Mutating a nanobody against a peptidyl-prolyl cis-trans isomerase

The target is a peptidyl-prolyl cis-trans isomerase, an enzyme that speeds rotation about the peptide bond preceding proline. The site is a largely aromatic pocket bordered by loops.

Target sequence: MNGMKVETLKQGSGEESKNGDTVNVHYTGTLEDGTKFDSSVDRNQPFSFTLGAGQVIKGWDLGVLGMKIGEKRKLTIPSDLGYGSTGTPGGPIPPNATLIFEVELLGINN

Starting nanobody: QVQLVETGGGLVQPGGSLKLSCAASGSTIRFYYMGWYRQAPGKQRELVATMHYDGTTYSEDSVKGRFTISRDNAKNTVYLQMNSLKPEDTAVYYCNAKPSMIVLEGYWGQGTQVTVSS

Co-folded model of the target and the binder:
Amino acid sequence: MNGMKVETLKQGSGEESKNGDTVNVHYTGTLEDGTKFDSSVDRNQPFSFTLGAGQVIKGWDLGVLGMKIGEKRKLTIPSDLGYGSTGTPGGPIPPNATLIFEVELLGINN
Amino acid sequence: QVQLVETGGGLVQPGGSLKLSCAASGSTIRFYYMGWYRQAPGKQRELVATMHYDGTTYSEDSVKGRFTISRDNAKNTVYLQMNSLKPEDTAVYYCNAKPSMIVLEGYWGQGTQVTVSS
């Protein structure tokens, strides 16, 4: 359906994240060729967003849902769930790019 | 929670220069994805230039070589140096700040008008 590949790299425990939660994560995003375009780990600053609220690209709202604290996932996000045929004009994401993220859930704050 | 205030716009003749400032408050923007966008009357907002927190910059082809984005972390401020201005550069210029590339909207300023006219 969504065409996204989700792989659990590390098990988590406790409650699952759900739509409406404020989730706190570390992540690294790369293009298919391995080029890194963003990382909260490099900033040493976790990133927070409201899950399922359309604040982030759709692949993230879908791919982070159901994670438990401590869980790490590899998300392979097709362009339809990322930046589409537009990419980020003048930016690092080309048209029709598949995005690869490793995402670790650090906390769930309501 | 982040507030952005753009300044430095105005009326300038073709070929002139302007330097826009985007002062941030509420959070340190050291690690944010910063961008300048513009919107002419009746047109959609379009990207002008962005800056990754590692210092890498990107700009749209129509302004490449003429506009330069820069950042002063001590002042929590981002700039857009605009040289060789053309009438088609006339627009309201907006600053945008995103804590991550995957954020769709981020934080917007209220804009500053740039008018290039003889």
């Amino acid at each position: 359906m969504n065409g996204m590949k989700v792989e659990t790299l590390k098990q988590g425990s406790g409650e699952e994240s759900k739509n409406g939660d404020t989730v706190n994560v570390h992540y690294t995003g790369t293009l298919e060729d391995g080029t890194k375009f963003d990382s909260s780990v490099d900033r040493n600053q976790p990133f927070s967003f409201t899950l399922g609220a359309g604040q982030v690209i759709k692949g993230w709202d879908l791919g982070v849902l159901g994670m438990k604290i401590g869980e790490k996932r590899k998300l392979t996000i097709p362009s339809d769930l990322g930046y589409g045929s537009t990419g980020t004009p003048g930016g690092p994401i080309p048209p029709n790019a598949t995005l690869i993220f490793e995402v670790e859930l650090l906390g769930i704050n309501n | 929670q982040v507030q952005l205030v753009e300044t430095g716009g105005g009326l300038v003749q073709p070929g002139g220069s302007l330097k826009l400032s985007c002062a941030a408050s509420g959070s340190t923007i050291r690690f944010y994805y910063m961008g300048w966008y513009r919107q002419a009357p009746g047109k959609q907002r379009e990207l002008v230039a962005t800056m990754h927190y590692d210092g890498t910059t990107y700009s749209e082809d129509s302004v490449k070589g003429r506009f330069t984005i820069s950042r002063d972390n001590a002042k929590n401020t981002v700039y857009l140096q605009m040289n060789s201005l053309k009438p088609e550069d006339t627009a309201v210029y907006y600053c945008n700040a995103k804590p991550s590339m995957i954020v769709l909207e981020g934080y917007w300023g209220q804009g500053t008008q740039v008018t290039v006219s003889s």

Numbering runs sequentially along each chain and follows no antibody scheme. All structures and binding effects described here are computed, not measured.

The target's Tyr27, Phe37, Phe47, Val56, Ile57, Trp60, Tyr83 and Phe101 line the site, with Asp38, Arg43, Gln55 and the Thr88–Ile93 loop around it. The starting nanobody, the first lead, occupies it with CDR3 residues 100–104, while CDR1 and CDR2 meet the rim. Every mutation is in the binder.

Round 1. Phe31→Asp, His52→Tyr and Val103→Arg give a much poorer predicted binder. In CDR2, Tyr52 trades histidine's hydrogen bond to the target's Phe37 backbone for contact with Gly91 and Pro92. Asp31 stays against target Arg43, and Arg103 adds a bond to the target's Ser48 backbone. Elsewhere, binder Ile102 loses target Val56, suggesting a disturbed CDR3 fit.

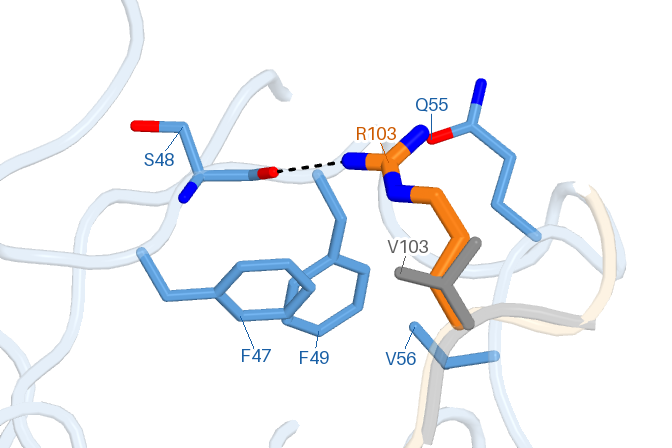
Val103→Arg near the target's Phe47, Ser48 and Gln55, with the old side chain gray, the new one orange and target residues blue. Throughout, dashed lines are the polar contacts of just the one model drawn; the text counts only contacts that most of the models share.

Round 2. Tyr53→Phe is predicted to be neutral and is not kept. Removing this CDR2 hydroxyl costs a hydrogen bond to the target's Ser39 backbone, while the ring still lies against Arg43. That bond apparently contributes little.

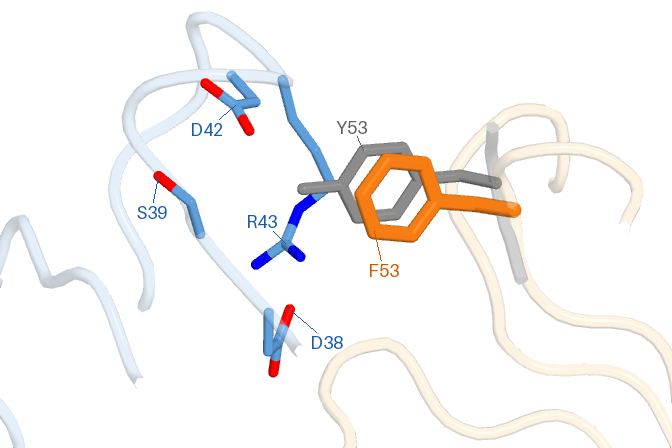
Tyr53→Phe beside the target's Ser39 and Arg43.

Round 3. With His52→Tyr, Ile102→Val and Val103→Asp, the nanobody is expected to be a stronger binder and becomes the current lead. Tyr52 now spreads along the target's Thr88–Pro92 stretch, bonding to the Pro89 backbone. The smaller Val102 retains isoleucine's pocket contacts and adds a backbone hydrogen bond to target Tyr83. Asp103 still meets target Phe47, and the binder's Ser100 and Glu105 settle against Tyr27 and Gln55, respectively. Credit cannot be divided among the mutations.

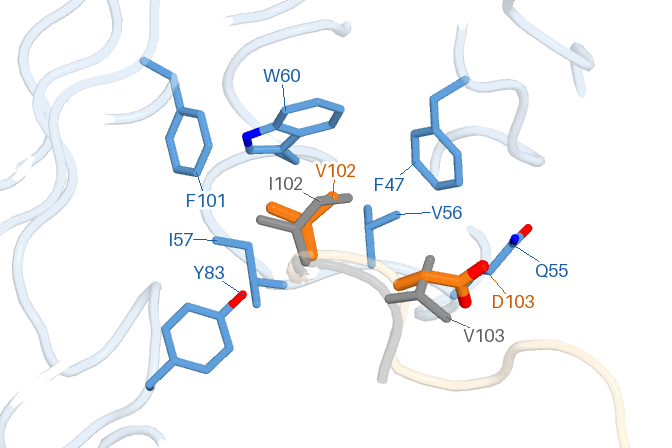
Ile102→Val and Val103→Asp with the target's Phe47, Ile57, Trp60 and Tyr83.

Round 4. Tyr33→Asn with Met101→Asn is predicted to be strongly deleterious, and the variant cannot be placed reliably on the target. In the current lead, Tyr33 of CDR1 hydrogen-bonds to target Asp38, and Met101 contacts the target's Asp38, Thr88, Pro92 and Ile93. Short, polar asparagine plausibly supplies neither tyrosine's reach nor methionine's nonpolar surface.

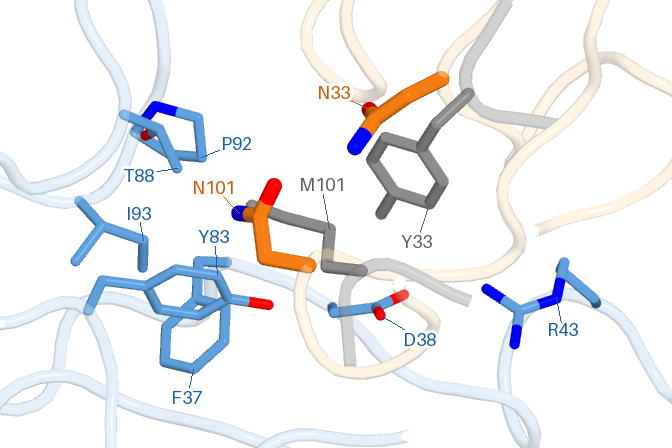
Met101→Asn and Tyr33→Asn near the target's Asp38, Thr88 and Ile93.

Round 5. Tyr53→Phe and Met101→Leu yield a better predicted binder, which takes over as the current lead. Phe53 rests against target Arg43, where Tyr53 had only grazed Phe37. Leu101 preserves the backbone bonds to the target's Asp38 and Tyr83 and exchanges Pro92 contact for Phe37. Since Phe53 was neutral earlier, branched leucine may be responsible, although the background has changed.

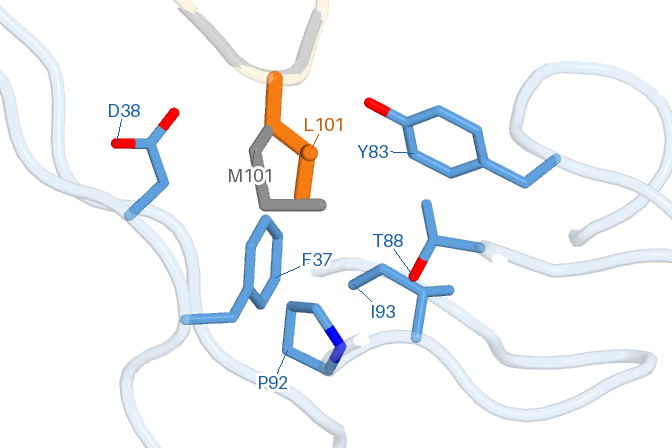
Met101→Leu among the target's Phe37, Asp38, Thr88 and Ile93.

Round 6. Phe31→Asp plus Asp103→Thr is expected to make a weaker binder. Position 31 leaves target Arg43 and merely brushes Gln45, so no salt bridge replaces the ring's contact. Thr103 loosens from target Phe47, and the packing gained by binder Ser100 and Glu105 in round 3 disappears.

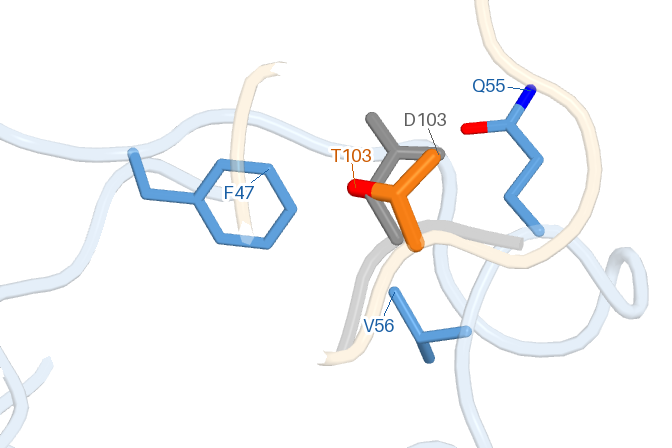
Asp103→Thr beside the target's Phe47 and Gln55.

Round 7. Combining Thr56→Ser and Leu104→Pro produces a far poorer predicted binder. The binder's Thr56 had only marginal contact to lose. Leu104, however, lay against the target's Gln55, Val56 and Ile57 and paired with the Gln55 backbone. Proline, which lacks an amide hydrogen, keeps only the Val56 contact and is the likelier cause.

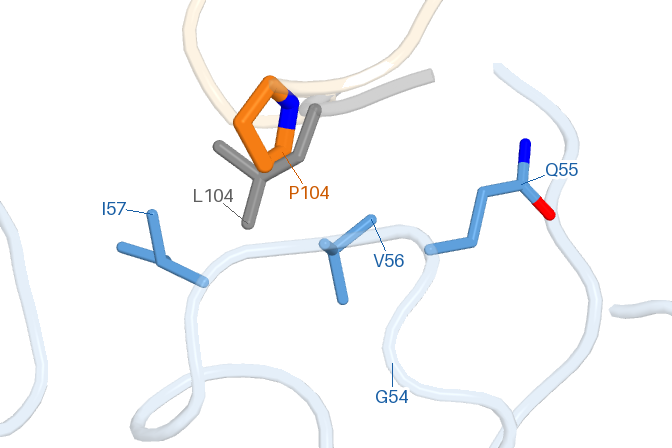
Leu104→Pro along the target's Gly54 to Ile57.

Round 8. Ser100→Arg and Val102→Phe are together predicted to be highly deleterious, leaving no trustworthy bound arrangement. In the current lead, Ser100 hydrogen-bonds to target Tyr27, and Val102 sits among the target's Phe47, Val56, Ile57, Trp60 and Phe101. Either larger side chain could overfill this enclosed space.

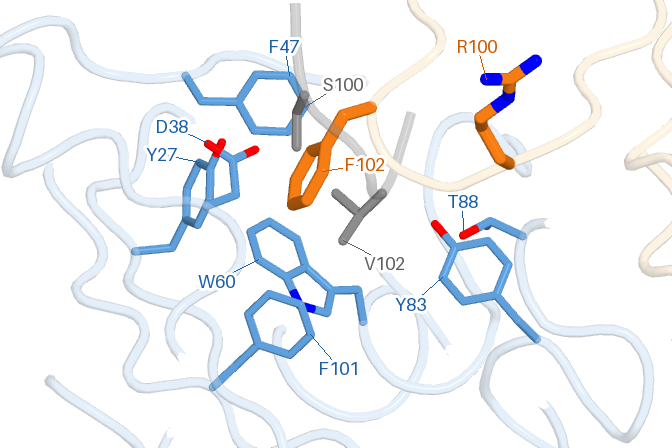
Val102→Phe and Ser100→Arg with the target's Tyr27, Phe47, Trp60 and Phe101.

Round 9. A variant carrying Phe31→Ile, Phe53→Ser and Leu101→Asp is expected to be a much weaker binder. Asp101 keeps the backbone bonds but loses the target's Thr88 and Ile93 and brings a negative charge close to Asp38, probably causing repulsion. Ile31 and Ser53 both withdraw from target Arg43, and binder Tyr52 loses much of its hold on the loop.

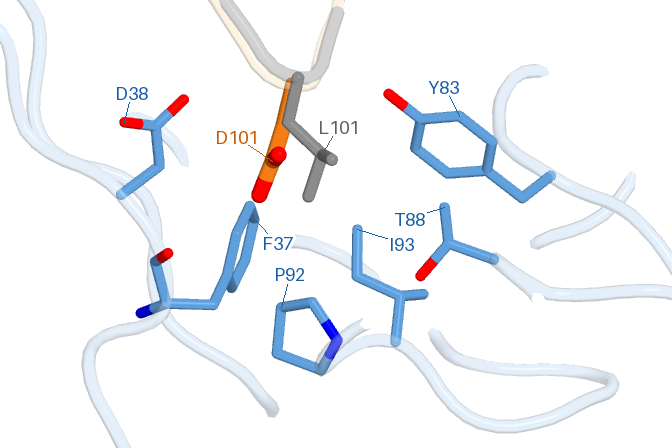
Leu101→Asp near the target's Phe37, Asp38 and Ile93.

Round 10. Phe53→Asn is predicted to be beneficial, and this variant becomes the current lead. The ring's packing against target Arg43 gives way to glancing contact with Asp38 and Arg43. A small polar residue may suit this charged rim, but the contacts themselves do not explain the gain.

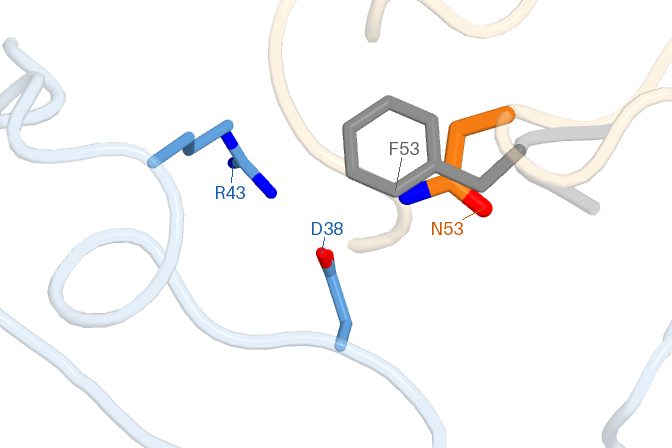
Phe53→Asn beside the target's Asp38 and Arg43.

Round 11. Tyr33→Asn, Ser100→Ile and Leu104→Glu make a far poorer predicted binder, with no dependable placement. The mutations remove the hydroxyls that bonded to the target's Asp38 and Tyr27, and put a charge where leucine covered Val56 and Ile57. Any of these could be responsible.

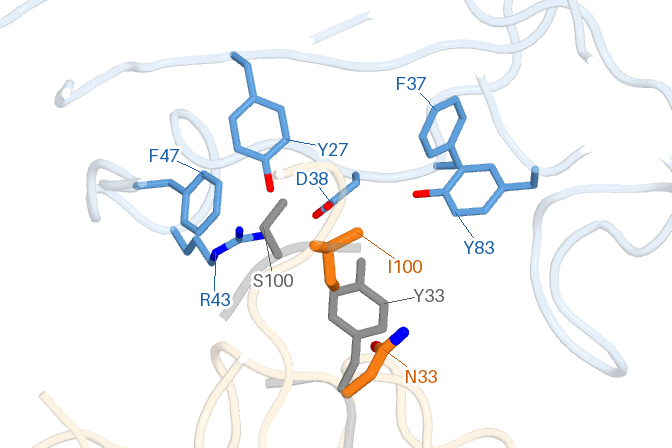
Ser100→Ile and Tyr33→Asn, with the variant overlaid on the earlier design's pose, near the target's Tyr27 and Asp38.

Round 12. The combination of Tyr33→Leu, Tyr52→Phe and Val102→Pro is predicted to be strongly deleterious. Leu33 no longer holds target Asp38, and Phe52 lacks the hydroxyl for the Pro89 backbone. Pro102 stays in the pocket but loses the target's Phe47, Val56 and Tyr83. A new bond from binder Asn53 to Asp38 apparently cannot compensate.

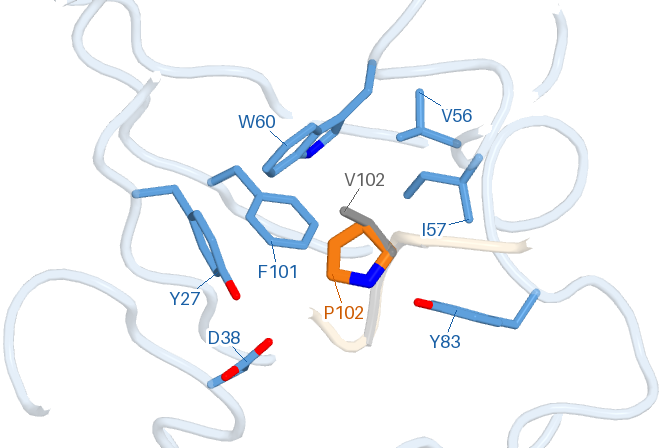
Val102→Pro among the target's Val56, Ile57, Trp60 and Tyr83.

Round 13. After Tyr52→Thr, Tyr58→Phe and Glu105→Gln, a weaker binder is expected. Phe58 maintains its contact with the target's Pro89 and Gly90, as Gln105 does with Gln55. Thr52 only skims the loop that tyrosine covered and bonded to, making it the likeliest source of the loss.

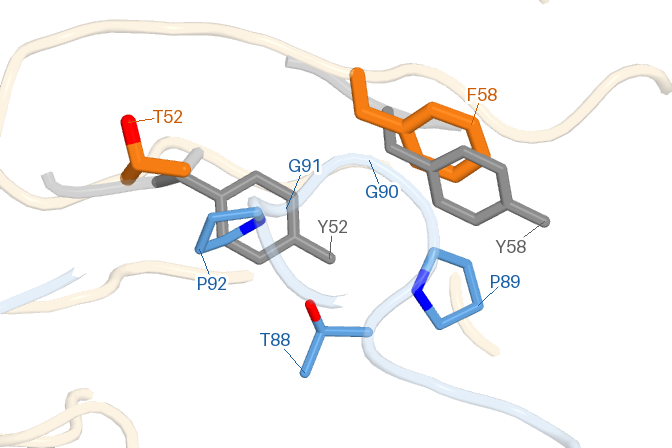
Tyr52→Thr and Tyr58→Phe along the target's Thr88 to Pro92.

Round 14. Phe31→Ile, Tyr52→Trp and Ser100→Gly result in a poorer predicted binder. Ile31 touches the target's Arg43 and Gln45, but Trp52 retains only Pro92 of the loop, so a larger ring brings no greater coverage. Gly100 gives up serine's hydrogen bond to target Tyr27 and makes only faint contacts.

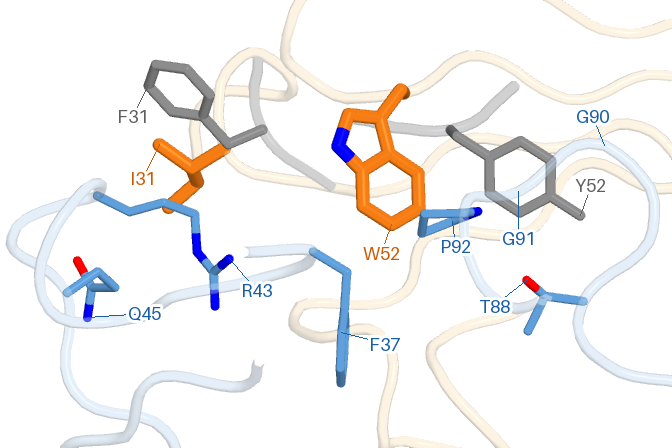
Tyr52→Trp and Phe31→Ile with the target's Arg43, Gln45 and Pro92.

Round 15. With Tyr52→Val, Leu101→Met and Asp103→Val, the design is expected to be a far weaker binder. Val52 all but leaves the target loop, and Met101 trades the target's Phe37 and Ile93 for Pro92. Val103 still meets target Phe47, yet binder Ser100 and Glu105 again lose their packing. New hydrogen bonds from the binder's Tyr33, Thr50 and Asn53 seem insufficient to offset this.

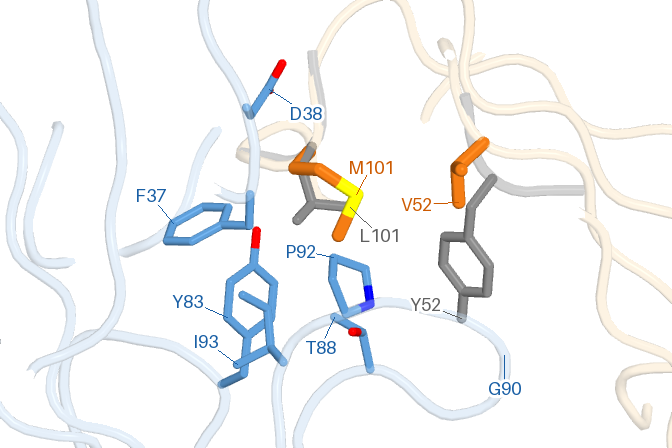
Leu101→Met and Tyr52→Val near the target's Phe37, Gly90, Pro92 and Ile93.

Round 16. Phe31→Met with Asp103→Glu is a much poorer predicted binder, although both residues keep their partners, the target's Arg43 and Phe47. The longer Glu103 even adds a hydrogen bond to target Gln55. Binder Ser100 and Glu105 lose their packing, as in rounds 6 and 15, hinting that aspartate helps position CDR3. The size of the loss remains unexplained.

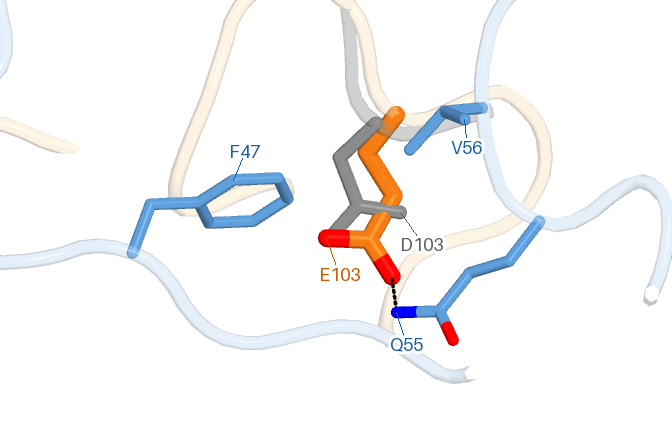
Asp103→Glu beside the target's Phe47 and Gln55.

Round 17. Pro99→Ser and Glu105→Arg, both in CDR3, are predicted to be severely deleterious. Ser99 keeps the backbone bond to target Arg43 but loses Phe47. Arg105 gains hydrogen bonds to the target's Gln55 and Ser48 backbone, while binder Val102 slips from Val56. Losing proline's rigidity or reversing the charge may unsettle the loop.

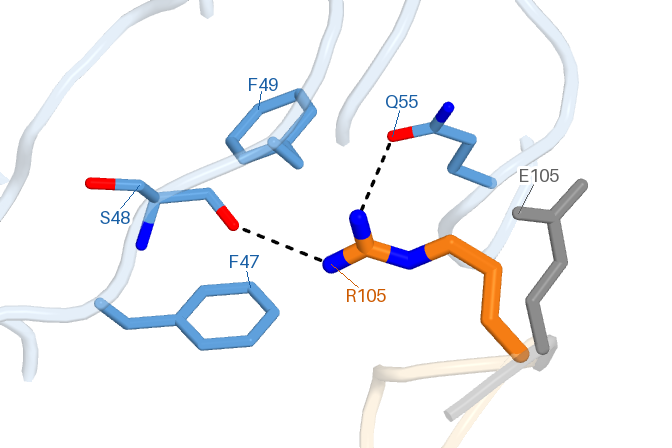
Glu105→Arg near the target's Ser48 and Gln55.

The best design is that of round 10, which carries His52→Tyr, Tyr53→Asn, Met101→Leu, Ile102→Val and Val103→Asp. It is expected to be a much stronger binder than the starting nanobody, and its interface is modelled with confidence.

Final sequence: QVQLVETGGGLVQPGGSLKLSCAASGSTIRFYYMGWYRQAPGKQRELVATMYNDGTTYSEDSVKGRFTISRDNAKNTVYLQMNSLKPEDTAVYYCNAKPSLVDLEGYWGQGTQVTVSS

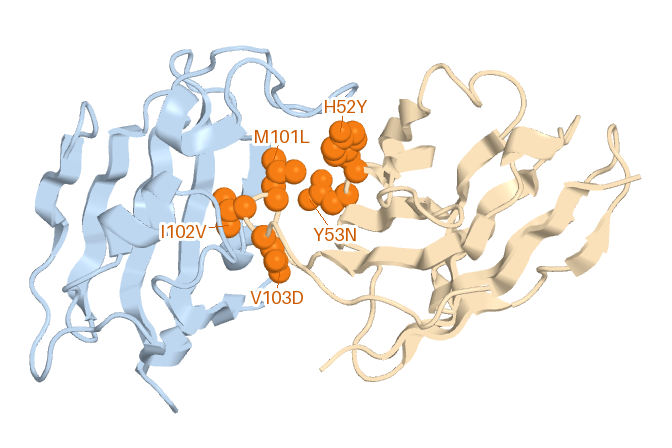
The whole final complex, with the target pale blue, the binder pale orange and side chains that differ from the start as orange spheres.

Because most mutations came in groups, the preferences at individual positions are largely inferred. The predictions favor a CDR3 with a small hydroxyl-bearing Ser100 at target Tyr27, leucine at 101 against Phe37 and Ile93, and compact, nonpolar Val102 in the aromatic pocket. Leu104 covers the target's Gln55–Ile57 stretch, and backbone hydrogen bonds from 101, 102 and 104 secure the loop, with the binder's Pro99, Asp103 and Glu105 in support.

At the rim, they favor the binder's Tyr52 along the target's Thr88–Pro92 loop, Tyr33 at Asp38 and Phe31 at Arg43, with a lightly engaged asparagine at 53. They argue against bulky residues at binder positions 100 and 102, polar or acidic ones at 101, proline at 102 or 104, and shortening the side chains at 33 and 52. Extra hydrogen bonds at the edge appear to offer little when the fit of CDR3 suffers.